# Editing an antibody Fv against an HTH arsR-type protein

The target is an HTH arsR-type domain-containing protein from Cyanobacteriota.

Target sequence: MQSISPTIISGFHALSDPLRITILELLREQELCVCELGEALGVTGSKLSFHLKTLKDAGLVRSRQEGRWIYYGLNLAQFVALEQYLSEYRRFSQILPARPCT

Starting Fv, numbered sequentially along each chain: VH: QVQLVQSGAEVKKPGASVKVSCKGSGYNFSLGAIHWVRQAPGQRLEWIGEIYPYLQFTYYNQKFKGRVTLTVDISASTAYMELSSLRSEDTAVYYCARLFTSARTLEVSMVWGQGTLVTVSS VL: DVVMTQSPLSLPVTPGEPASISCRSSQSLLNSDGLNFLNWYLQKPGQSPQLLIYGGSNRASGVPDRFSGSGSGTDFTLKISRVEAEDVGVYYCMQESGYTHTFGQGTKVEIK

The two are predicted to dock like this:
Amino acid sequence: MQSISPTIISGFHALSDPLRITILELLREQELCVCELGEALGVTGSKLSFHLKTLKDAGLVRSRQEGRWIYYGLNLAQFVALEQYLSEYRRFSQILPARPCT
Amino acid sequence: QVQLVQSGAEVKKPGASVKVSCKGSGYNFSLGAIHWVRQAPGQRLEWIGEIYPYLQFTYYNQKFKGRVTLTVDISASTAYMELSSLRSEDTAVYYCARLFTSARTLEVSMVWGQGTLVTVSS
Amino acid sequence: DVVMTQSPLSLPVTPGEPASISCRSSQSLLNSDGLNFLNWYLQKPGQSPQLLIYGGSNRASGVPDRFSGSGSGTDFTLKISRVEAEDVGVYYCMQESGYTHTFGQGTKVEIK
Repeated sequence: MQSISPTIISGFHALSDPLRITILELLREQELCVCELGEALGVTGSKLSFHLKTLKDAGLVRSRQEGRWIYYGLNLAQFVALEQYLSEYRRFSQILPARPCT
Repeated sequence: QVQLVQSGAEVKKPGASVKVSCKGSGYNFSLGAIHWVRQAPGQRLEWIGEIYPYLQFTYYNQKFKGRVTLTVDISASTAYMELSSLRSEDTAVYYCARLFTSARTLEVSMVWGQGTLVTVSS
Repeated sequence: DVVMTQSPLSLPVTPGEPASISCRSSQSLLNSDGLNFLNWYLQKPGQSPQLLIYGGSNRASGVPDRFSGSGSGTDFTLKISRVEAEDVGVYYCMQESGYTHTFGQGTKVEIK
């Protein structure tokens, strides 16, 4: 691995919050609008907008507008990218010994 | 009908702890956040924190610096707020609240508990 | 922390007159989607608070049309087009940006 995509760091940052994890869990099987997410979580759409933007900027969700509704869905390609990054550590399981200090 | 019913008034000494309950009825308790707000006599409303029963996680006002703990008992449809190391300035009415939104109608409303007076005096 | 400042703190009114309450935030409450993280609450004497306005300008369910919210960013206004006797109480603005919520000092509306 020669360089880290900027979305790798933002991806792990976005995943480090339990409310954002809950949003992702609600999106696992279907797209939902911000109103449906707010109904499930008991919060306003404005409060959710902050977290949805963090997820979207990290590439973990996509949005689409259908009429007056904005729907969110998982972006599975980004989940694959994060999984692949973590798996690289397993591929380099052999670690060279440290050199003695002199 | 949706209700939040809180436990009764309490009198505590400085340094003690108090645990206020908030029982929900008429809706699915396991989904929406429960917010906690207090109001000292003659003072503004002050947000304490919120708990999300789904995955049971919380956000707190930093002012309380680990003195507050929010929990839920889903099987009893009850939220709890525990405040420790009580001081006289913690004398206040403590409220629980839940926001309701409808994806179908876009209606938004908020249901509040009746309030619980906690008095801290020596 | 976001500081919320209301004015006036006391507002005596005559029924049938309009009323206006100002709320200022120390930081912008406008998000990138054009939504404002601002709510208005009314606490009538001896009662729990009730939500009046959310998102800067949207009326909560059951709130009469005489209540309206306006403004954006750092400056917000709650207007009552024609005050009624039942409108007495303390009005609070509240911000809900990020992870914290902060209330203004409150504006006491009373009949003079």

Nothing here is measured in a lab: every structure and outcome is a computer prediction.

## Heavy-chain Ala103 to Trp

Q: What happens when this small CDR-H3 side chain becomes a large aromatic one?

A: Predicted affinity is far lower. Ala103 rests against target Cys35 and Glu36, whereas the Trp variant has no reliable placement on the target. There is probably too little room beside this helix for an indole ring.

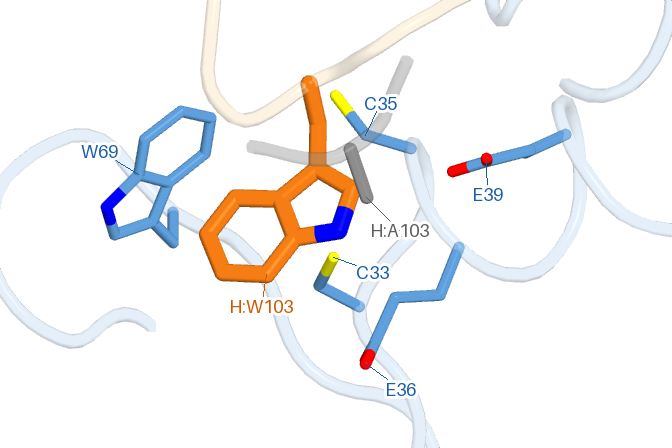
Heavy-chain Ala103 to Trp near target Cys35, Glu36 and Trp69, with the old side chain gray, the new one orange and target residues blue. The close-ups each come from a single predicted structure, whose polar contacts are dashed; some don't hold up in repeat predictions, and the text doesn't count them.

## Heavy-chain Tyr59 to Val and Thr101 to Asp

Q: How do a smaller residue in CDR-H2 and an acid in CDR-H3 fare?

A: The pair greatly underperforms in silico, leaving the docking uncertain. Tyr59 hydrogen-bonds to target Asp17 and the Leu19 backbone, and Thr101 to the target's Glu39 backbone. Val lacks Tyr's reach and hydroxyl, while Asp may be repelled by Glu39. Either edit could be responsible.

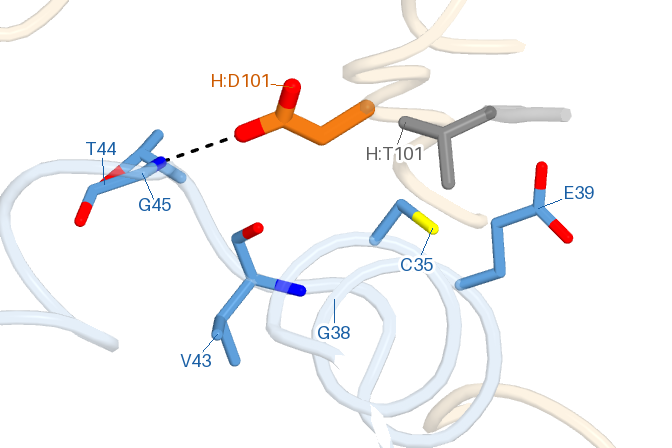
Heavy-chain Thr101 to Asp near target Gly38 and Glu39.

## Heavy-chain Tyr52 to Leu, Ser102 to Asn and Leu106 to Gly

Q: What follows from shrinking two side chains and enlarging a polar one?

A: The edits are predicted to destabilize the complex severely. Tyr52 in CDR-H2 lies against target Leu19 and Val43. In CDR-H3, Leu106 meets target Cys35 and Trp69, and Ser102 grazes Glu39. No dependable arrangement emerges afterward, possibly because two hydrophobic patches lose cover at once.

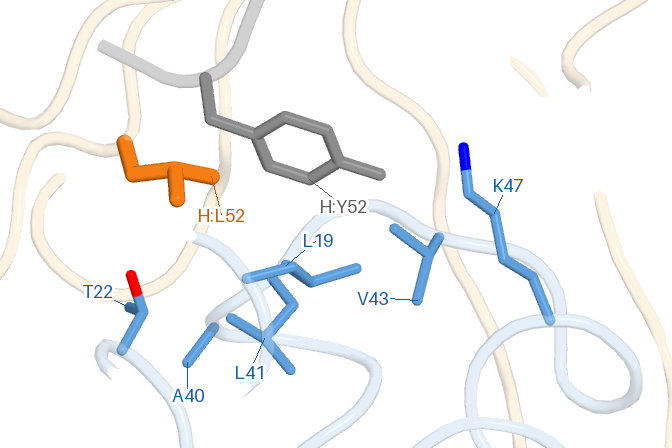
Heavy-chain Tyr52 to Leu beside target Leu19 and Val43.

## Heavy-chain Arg98 to Tyr

Q: Does an aromatic ring suit the base of CDR-H3?

A: Predicted affinity is much lower. Arg98 only brushes target Glu39, so direct contacts do not explain why the variant loses a credible binding mode. Arg may support the loop's shape or complement the nearby negative charge.

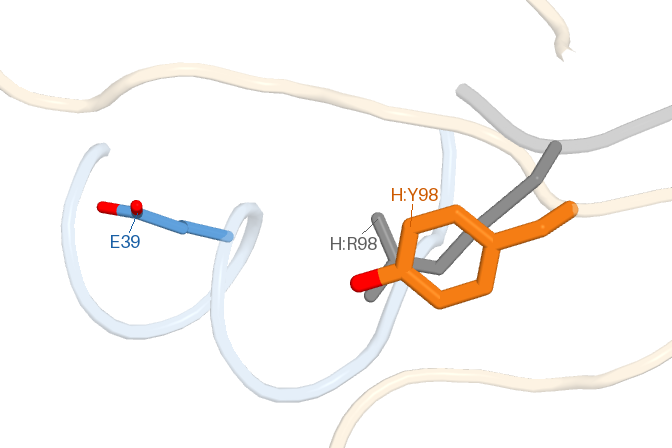
Heavy-chain Arg98 to Tyr with target Glu39.

## Heavy-chain Leu31 to Arg

Q: What does a long, positive side chain do in CDR-H1?

A: It outperforms the starting design in silico, and this variant becomes the template, the best design so far and the base for further edits. Leu31 skims target Ala40 and Leu41, while Arg settles against Ala40. No salt bridge appears, so closer packing may explain the gain.

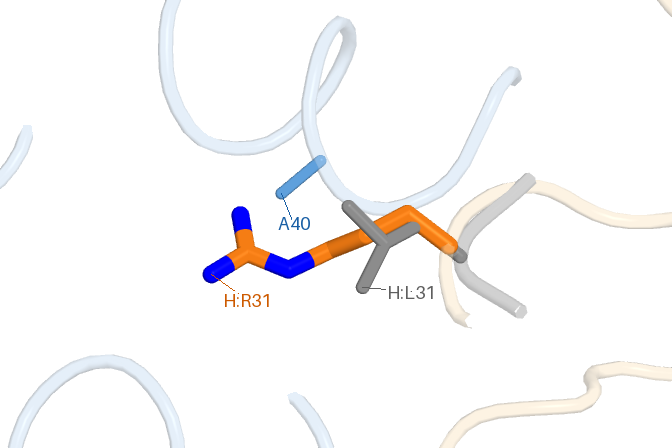
Heavy-chain Leu31 to Arg beside target Ala40.

## Heavy-chain Tyr52 to Leu; light-chain Phe37 to Leu

Q: Can Leu stand in for an aromatic residue in each chain?

A: The variant underperforms in silico by a wide margin and cannot be placed reliably. In the template, Tyr52 contacts target Leu19, Leu41 and Val43 and hydrogen-bonds to Lys47, while Phe37 in CDR-L1 leans on target Ser46. Leu offers neither a broad ring nor a hydroxyl, which may cost contacts at either site.

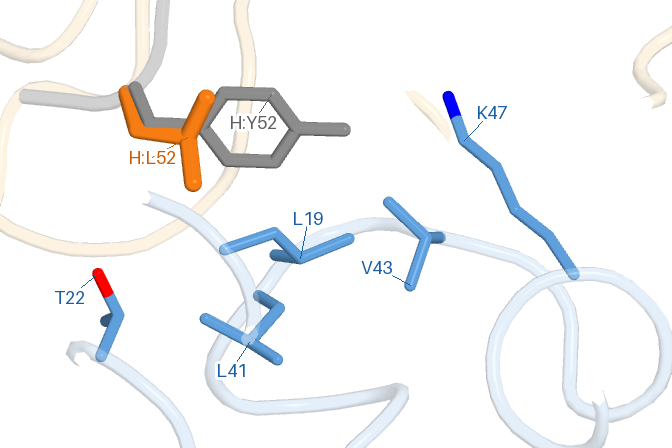
Heavy-chain Tyr52 to Leu among target Leu19, Leu41, Val43 and Lys47.

## Heavy-chain Tyr52 to Gln and Ser102 to Arg; light-chain Asn31 to Arg

Q: How does the interface respond to an amide and two arginines?

A: Predicted affinity is sharply lower, with no trustworthy docked structure. Polar Gln is probably a poor substitute for Tyr52 against the target's hydrophobic patch. The arginines replace Ser102, at the fringe of target Glu39, and Asn31, which hydrogen-bonds to target Ser49, so their bulk may also contribute.

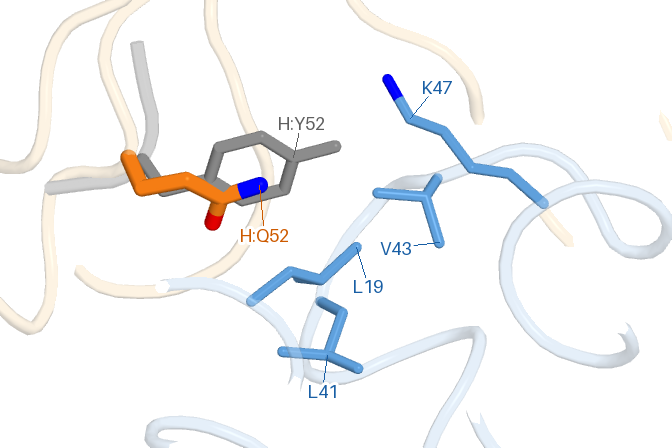
Heavy-chain Tyr52 to Gln near target Leu19, Val43 and Lys47.

## Heavy-chain Thr101 to Val; light-chain Tyr99 to Asn

Q: What if CDR-H3 trades a hydroxyl for a methyl, and CDR-L3 a ring for an amide?

A: Together the edits are predicted to stabilize the complex, and both enter the template. Val101 exchanges Thr's hydrogen bonds to the backbone of target Gly38 and Glu39 for packing there, and heavy-chain Ala103 gains contact with Glu39.

Tyr99 hydrogen-bonds to target Asp17 and Arg20 and rests on His51, whereas Asn hydrogen-bonds to Asp17 and His51. A compact amide may suit this polar patch, although neither edit is tested alone.

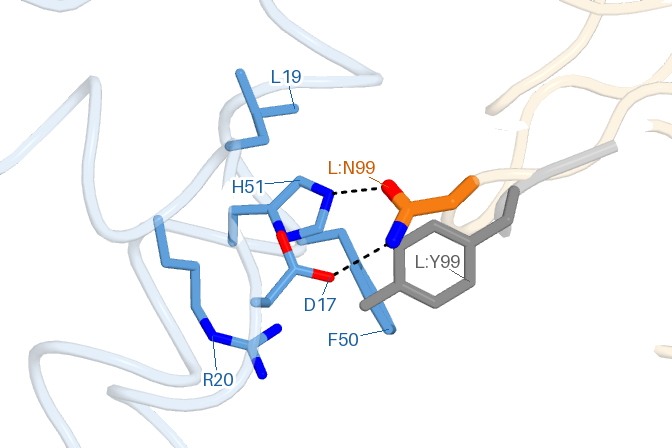
Light-chain Tyr99 to Asn near target Asp17, Arg20 and His51.

## Heavy-chain Tyr59 to Met; light-chain Asn31 to Leu, Ser32 to Asp and Phe37 to Leu

Q: How does a remodelled CDR-L1 perform alongside Met in CDR-H2?

A: It underperforms the template in silico. Asp32 turns a faint contact with target Lys53 into a salt bridge, but Met59 keeps only the packing against target Leu19. Leu31 trades a hydrogen bond to target Ser49 for contact with Ser46 and Phe50. Leu37 still meets target Ser46 but loses Lys47 and Phe50, and light-chain Glu96 loses its hydrogen bond to Ser46. These losses apparently outweigh the gains.

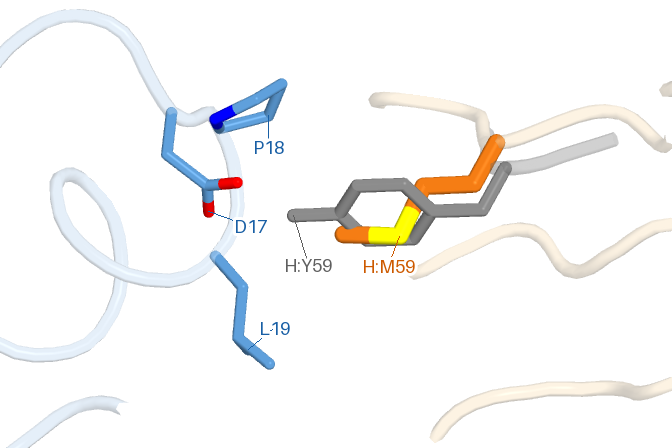
Heavy-chain Tyr59 to Met beside target Asp17, Pro18 and Leu19.

## Heavy-chain Leu55 to Arg and Leu99 to Ile; light-chain Leu35 to Asn and Ser97 to Ile

Q: What is the net effect of these edits across four loops?

A: Predicted affinity is higher, and all four are carried forward. Leu55 touches target Thr22, whereas Arg reaches Glu25 and forms a salt bridge, a plausible but unproven source of the gain.

Ile99 retains target Gly42 and Thr44 but gives up Val43. In the light chain, Asn35 loses Leu's packing against target Ser46 and grazes Ser49, Ile97 picks up a faint contact with target Phe50, and Glu96 loses its hydrogen bond to target Thr44.

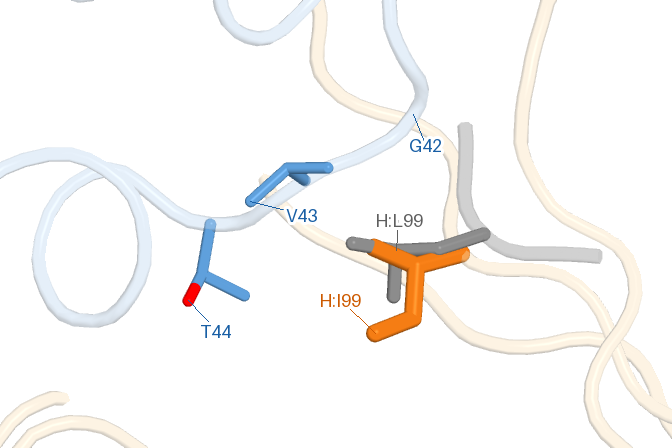
Heavy-chain Leu99 to Ile against target Gly42, Val43 and Thr44.

## Heavy-chain Gly32 to Asp and Ala103 to Thr; light-chain Asn99 to Ser

Q: What happens when two small residues grow and a polar one shortens?

A: The combination is predicted to destabilize the complex greatly, and its geometry becomes uncertain. Gly32 skirts target Ala40 through Gly42, and Ala103 nestles against target Cys35, Glu36 and Glu39, so larger residues may crowd both sites. Ser may also be too short to keep Asn99's hydrogen bonds to target Asp17 and His51.

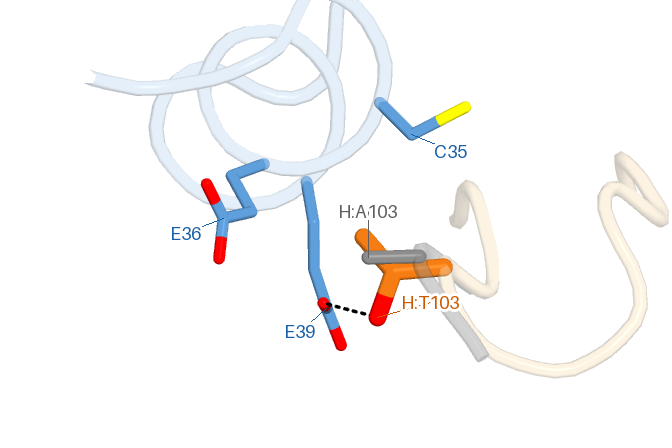
Heavy-chain Ala103 to Thr beside target Cys35, Glu36 and Glu39.

## Heavy-chain Tyr59 to Lys; light-chain Asn35 to Arg and Phe37 to Tyr

Q: How do two positive charges and a CDR-L1 hydroxyl affect the prediction?

A: Predicted affinity is far lower, and no convincing complex forms. Lys might attract target Asp17, but probably cannot copy Tyr59's fit over Asp17, Pro18 and Leu19. The light-chain edits add bulk where Asn35 brushes target Ser49 and Phe37 meets target Ser46 and Phe50. Their separate effects are unknown.

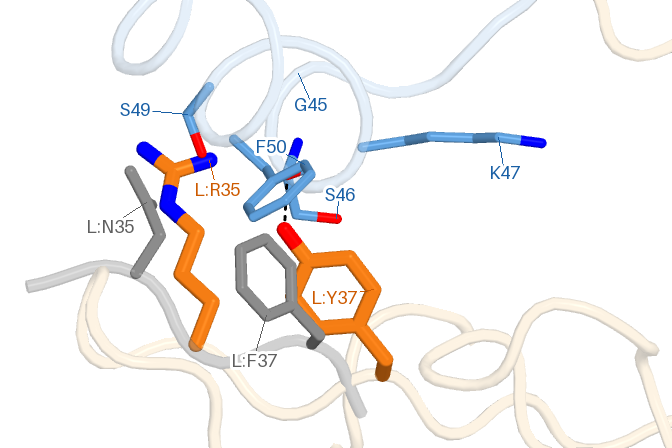
Light-chain Phe37 to Tyr and Asn35 to Arg near target Ser46, Ser49 and Phe50.

## Heavy-chain Tyr52 to Arg

Q: What does Arg alone do at this CDR-H2 position?

A: It underperforms heavily in silico and leaves the binding mode unresolved. Tyr52 covers target Leu19 and Val43, a nonpolar surface that offers little to a charged group. This single edit supports the inference that losing Tyr52 also hurts the earlier Leu and Gln variants.

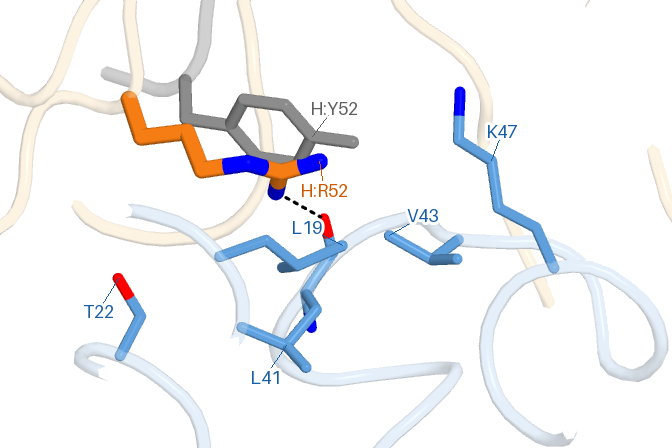
Heavy-chain Tyr52 to Arg near target Leu19, Leu41 and Val43.

## Heavy-chain Tyr59 to Asn; light-chain Tyr54 to Phe and Gly98 to Arg

Q: What comes of replacing two tyrosines and a CDR-L3 glycine?

A: These edits are predicted to destabilize the complex strongly. Asn59 keeps only target Pro18, losing Tyr's hydrogen bonds to Asp17 and the Leu19 backbone. Framework Phe54 preserves the contact with target Thr44. Gly98 lies just within reach of target Lys47, Phe50 and His51, yet Arg finds no steady partner. Some new packing appears elsewhere, but the salt bridge from heavy-chain Glu50 to target Lys47 disappears, probably adding to the cost.

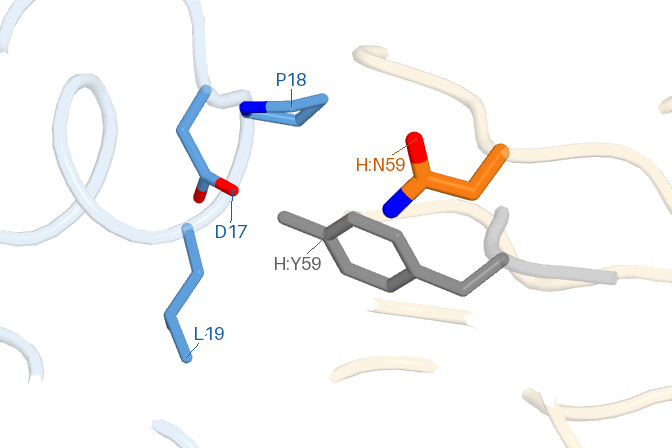
Heavy-chain Tyr59 to Asn beside target Asp17, Pro18 and Leu19.

## Heavy-chain Ser102 to Tyr; light-chain Asn35 to Tyr, Gly98 to Phe and Asn99 to Glu

Q: How do three new rings and an acid fare?

A: Predicted affinity is much lower. Tyr35 makes fuller contact with target Ser49, but Tyr102, like Ser, only skims target Glu39. Neither Phe98 nor Glu99 holds a steady contact, so Asn99's hydrogen bonds to target Asp17 and His51 vanish, as does the one from light-chain His101 to target Lys47. Asp17 may repel Glu, and replacing Gly may distort CDR-L3.

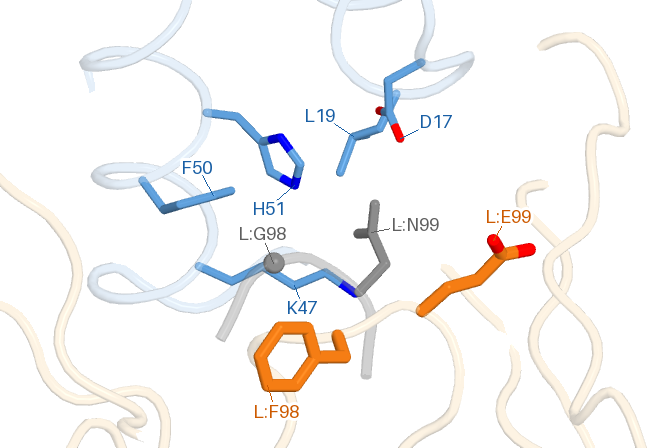
Light-chain Asn99 to Glu and Gly98 to Phe near target Asp17, Lys47 and His51.

## Heavy-chain Glu50 to Leu, Tyr52 to Val and Ile99 to Leu; light-chain Tyr54 to Phe

Q: What results when all four replacements are nonpolar?

A: The variant greatly underperforms in silico, and the Fv shifts on the target. Leu50 cannot keep Glu's salt bridge to target Lys47 and merely brushes Leu41. Val52 meets target Thr22 instead of Leu19 and Val43, Leu99 swaps target Thr44 for Val43, and Phe54 stays on Thr44. Heavy-chain Ala33 also loses its backbone hydrogen bond to target Leu41. Glu50 and Tyr52 may help hold the Fv in register.

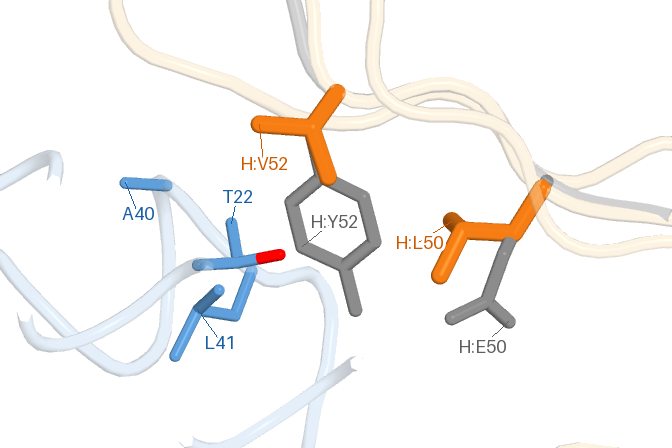
Heavy-chain Tyr52 to Val and Glu50 to Leu near target Thr22, Ala40 and Leu41, with the old binder laid onto the new pose.

## Heavy-chain Ser30 to Asn and Arg31 to Gly; light-chain His101 to Glu

Q: What happens when CDR-H1 changes at two positions and CDR-L3 takes an acid?

A: The edits are predicted to stabilize the complex, and all three join the template. Glu101 replaces His's hydrogen bond to target Lys47 with a salt bridge, and light-chain Ile97 now sits against target Phe50. Heavy-chain position 30 has no steady contact before or after, while Gly31 gives up Arg's packing and only grazes target Ala40 and Leu41. The new charge pair is the likeliest explanation, though no variant isolates it.

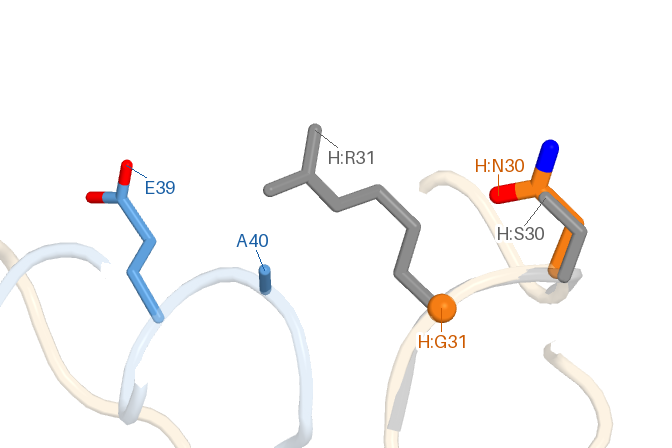
Heavy-chain Arg31 to Gly and Ser30 to Asn near target Glu39 and Ala40.

## The resulting design and what this target wants

This last template is the best overall. Its predicted affinity is far higher than the starting design's, and its interface is modelled with moderate confidence. It carries heavy-chain Asn30, Gly31, Arg55, Ile99 and Val101, with light-chain Asn35, Ile97, Asn99 and Glu101.

Final Fv: VH: QVQLVQSGAEVKKPGASVKVSCKGSGYNFNGGAIHWVRQAPGQRLEWIGEIYPYRQFTYYNQKFKGRVTLTVDISASTAYMELSSLRSEDTAVYYCARIFVSARTLEVSMVWGQGTLVTVSS VL: DVVMTQSPLSLPVTPGEPASISCRSSQSLLNSDGNNFLNWYLQKPGQSPQLLIYGGSNRASGVPDRFSGSGSGTDFTLKISRVEAEDVGVYYCMQEIGNTETFGQGTKVEIK

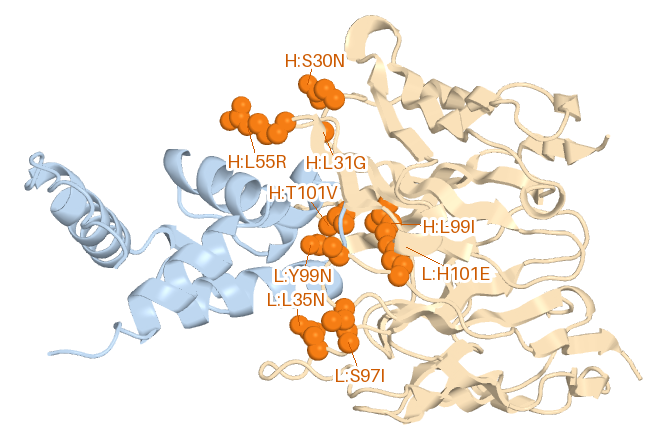
The whole final complex, with the target pale blue, the binder pale orange and side chains that differ from the start as orange spheres.

The predictions favor aromatic cover around target Leu19. Heavy-chain Tyr52 spans Leu19, Leu41 and Val43, while heavy-chain Tyr59 combines packing with hydrogen bonds to target Asp17 and the Leu19 backbone. Every variant replacing either tyrosine, or light-chain Phe37 over target Ser46 and Phe50, underperforms in silico, though only Tyr52 is edited alone.

They also favor matched polar partners: acids at heavy-chain 50 and light-chain 101 for target Lys47, Arg at heavy-chain 55 for target Glu25, and a neutral amide at light-chain 99 for target Asp17 and His51. Along target Cys35 to Thr44, the favored design uses nonpolar heavy-chain Ile99, Val101, Ala103 and Leu106. Most of these preferences are inferred from combined edits.

The predictions argue most directly against a large ring at heavy-chain 103, Arg at heavy-chain 52 and Tyr in place of heavy-chain Arg98. More tentatively, they favor leaving heavy-chain Gly32 and light-chain Gly98 as glycines, despite how little these residues touch the target.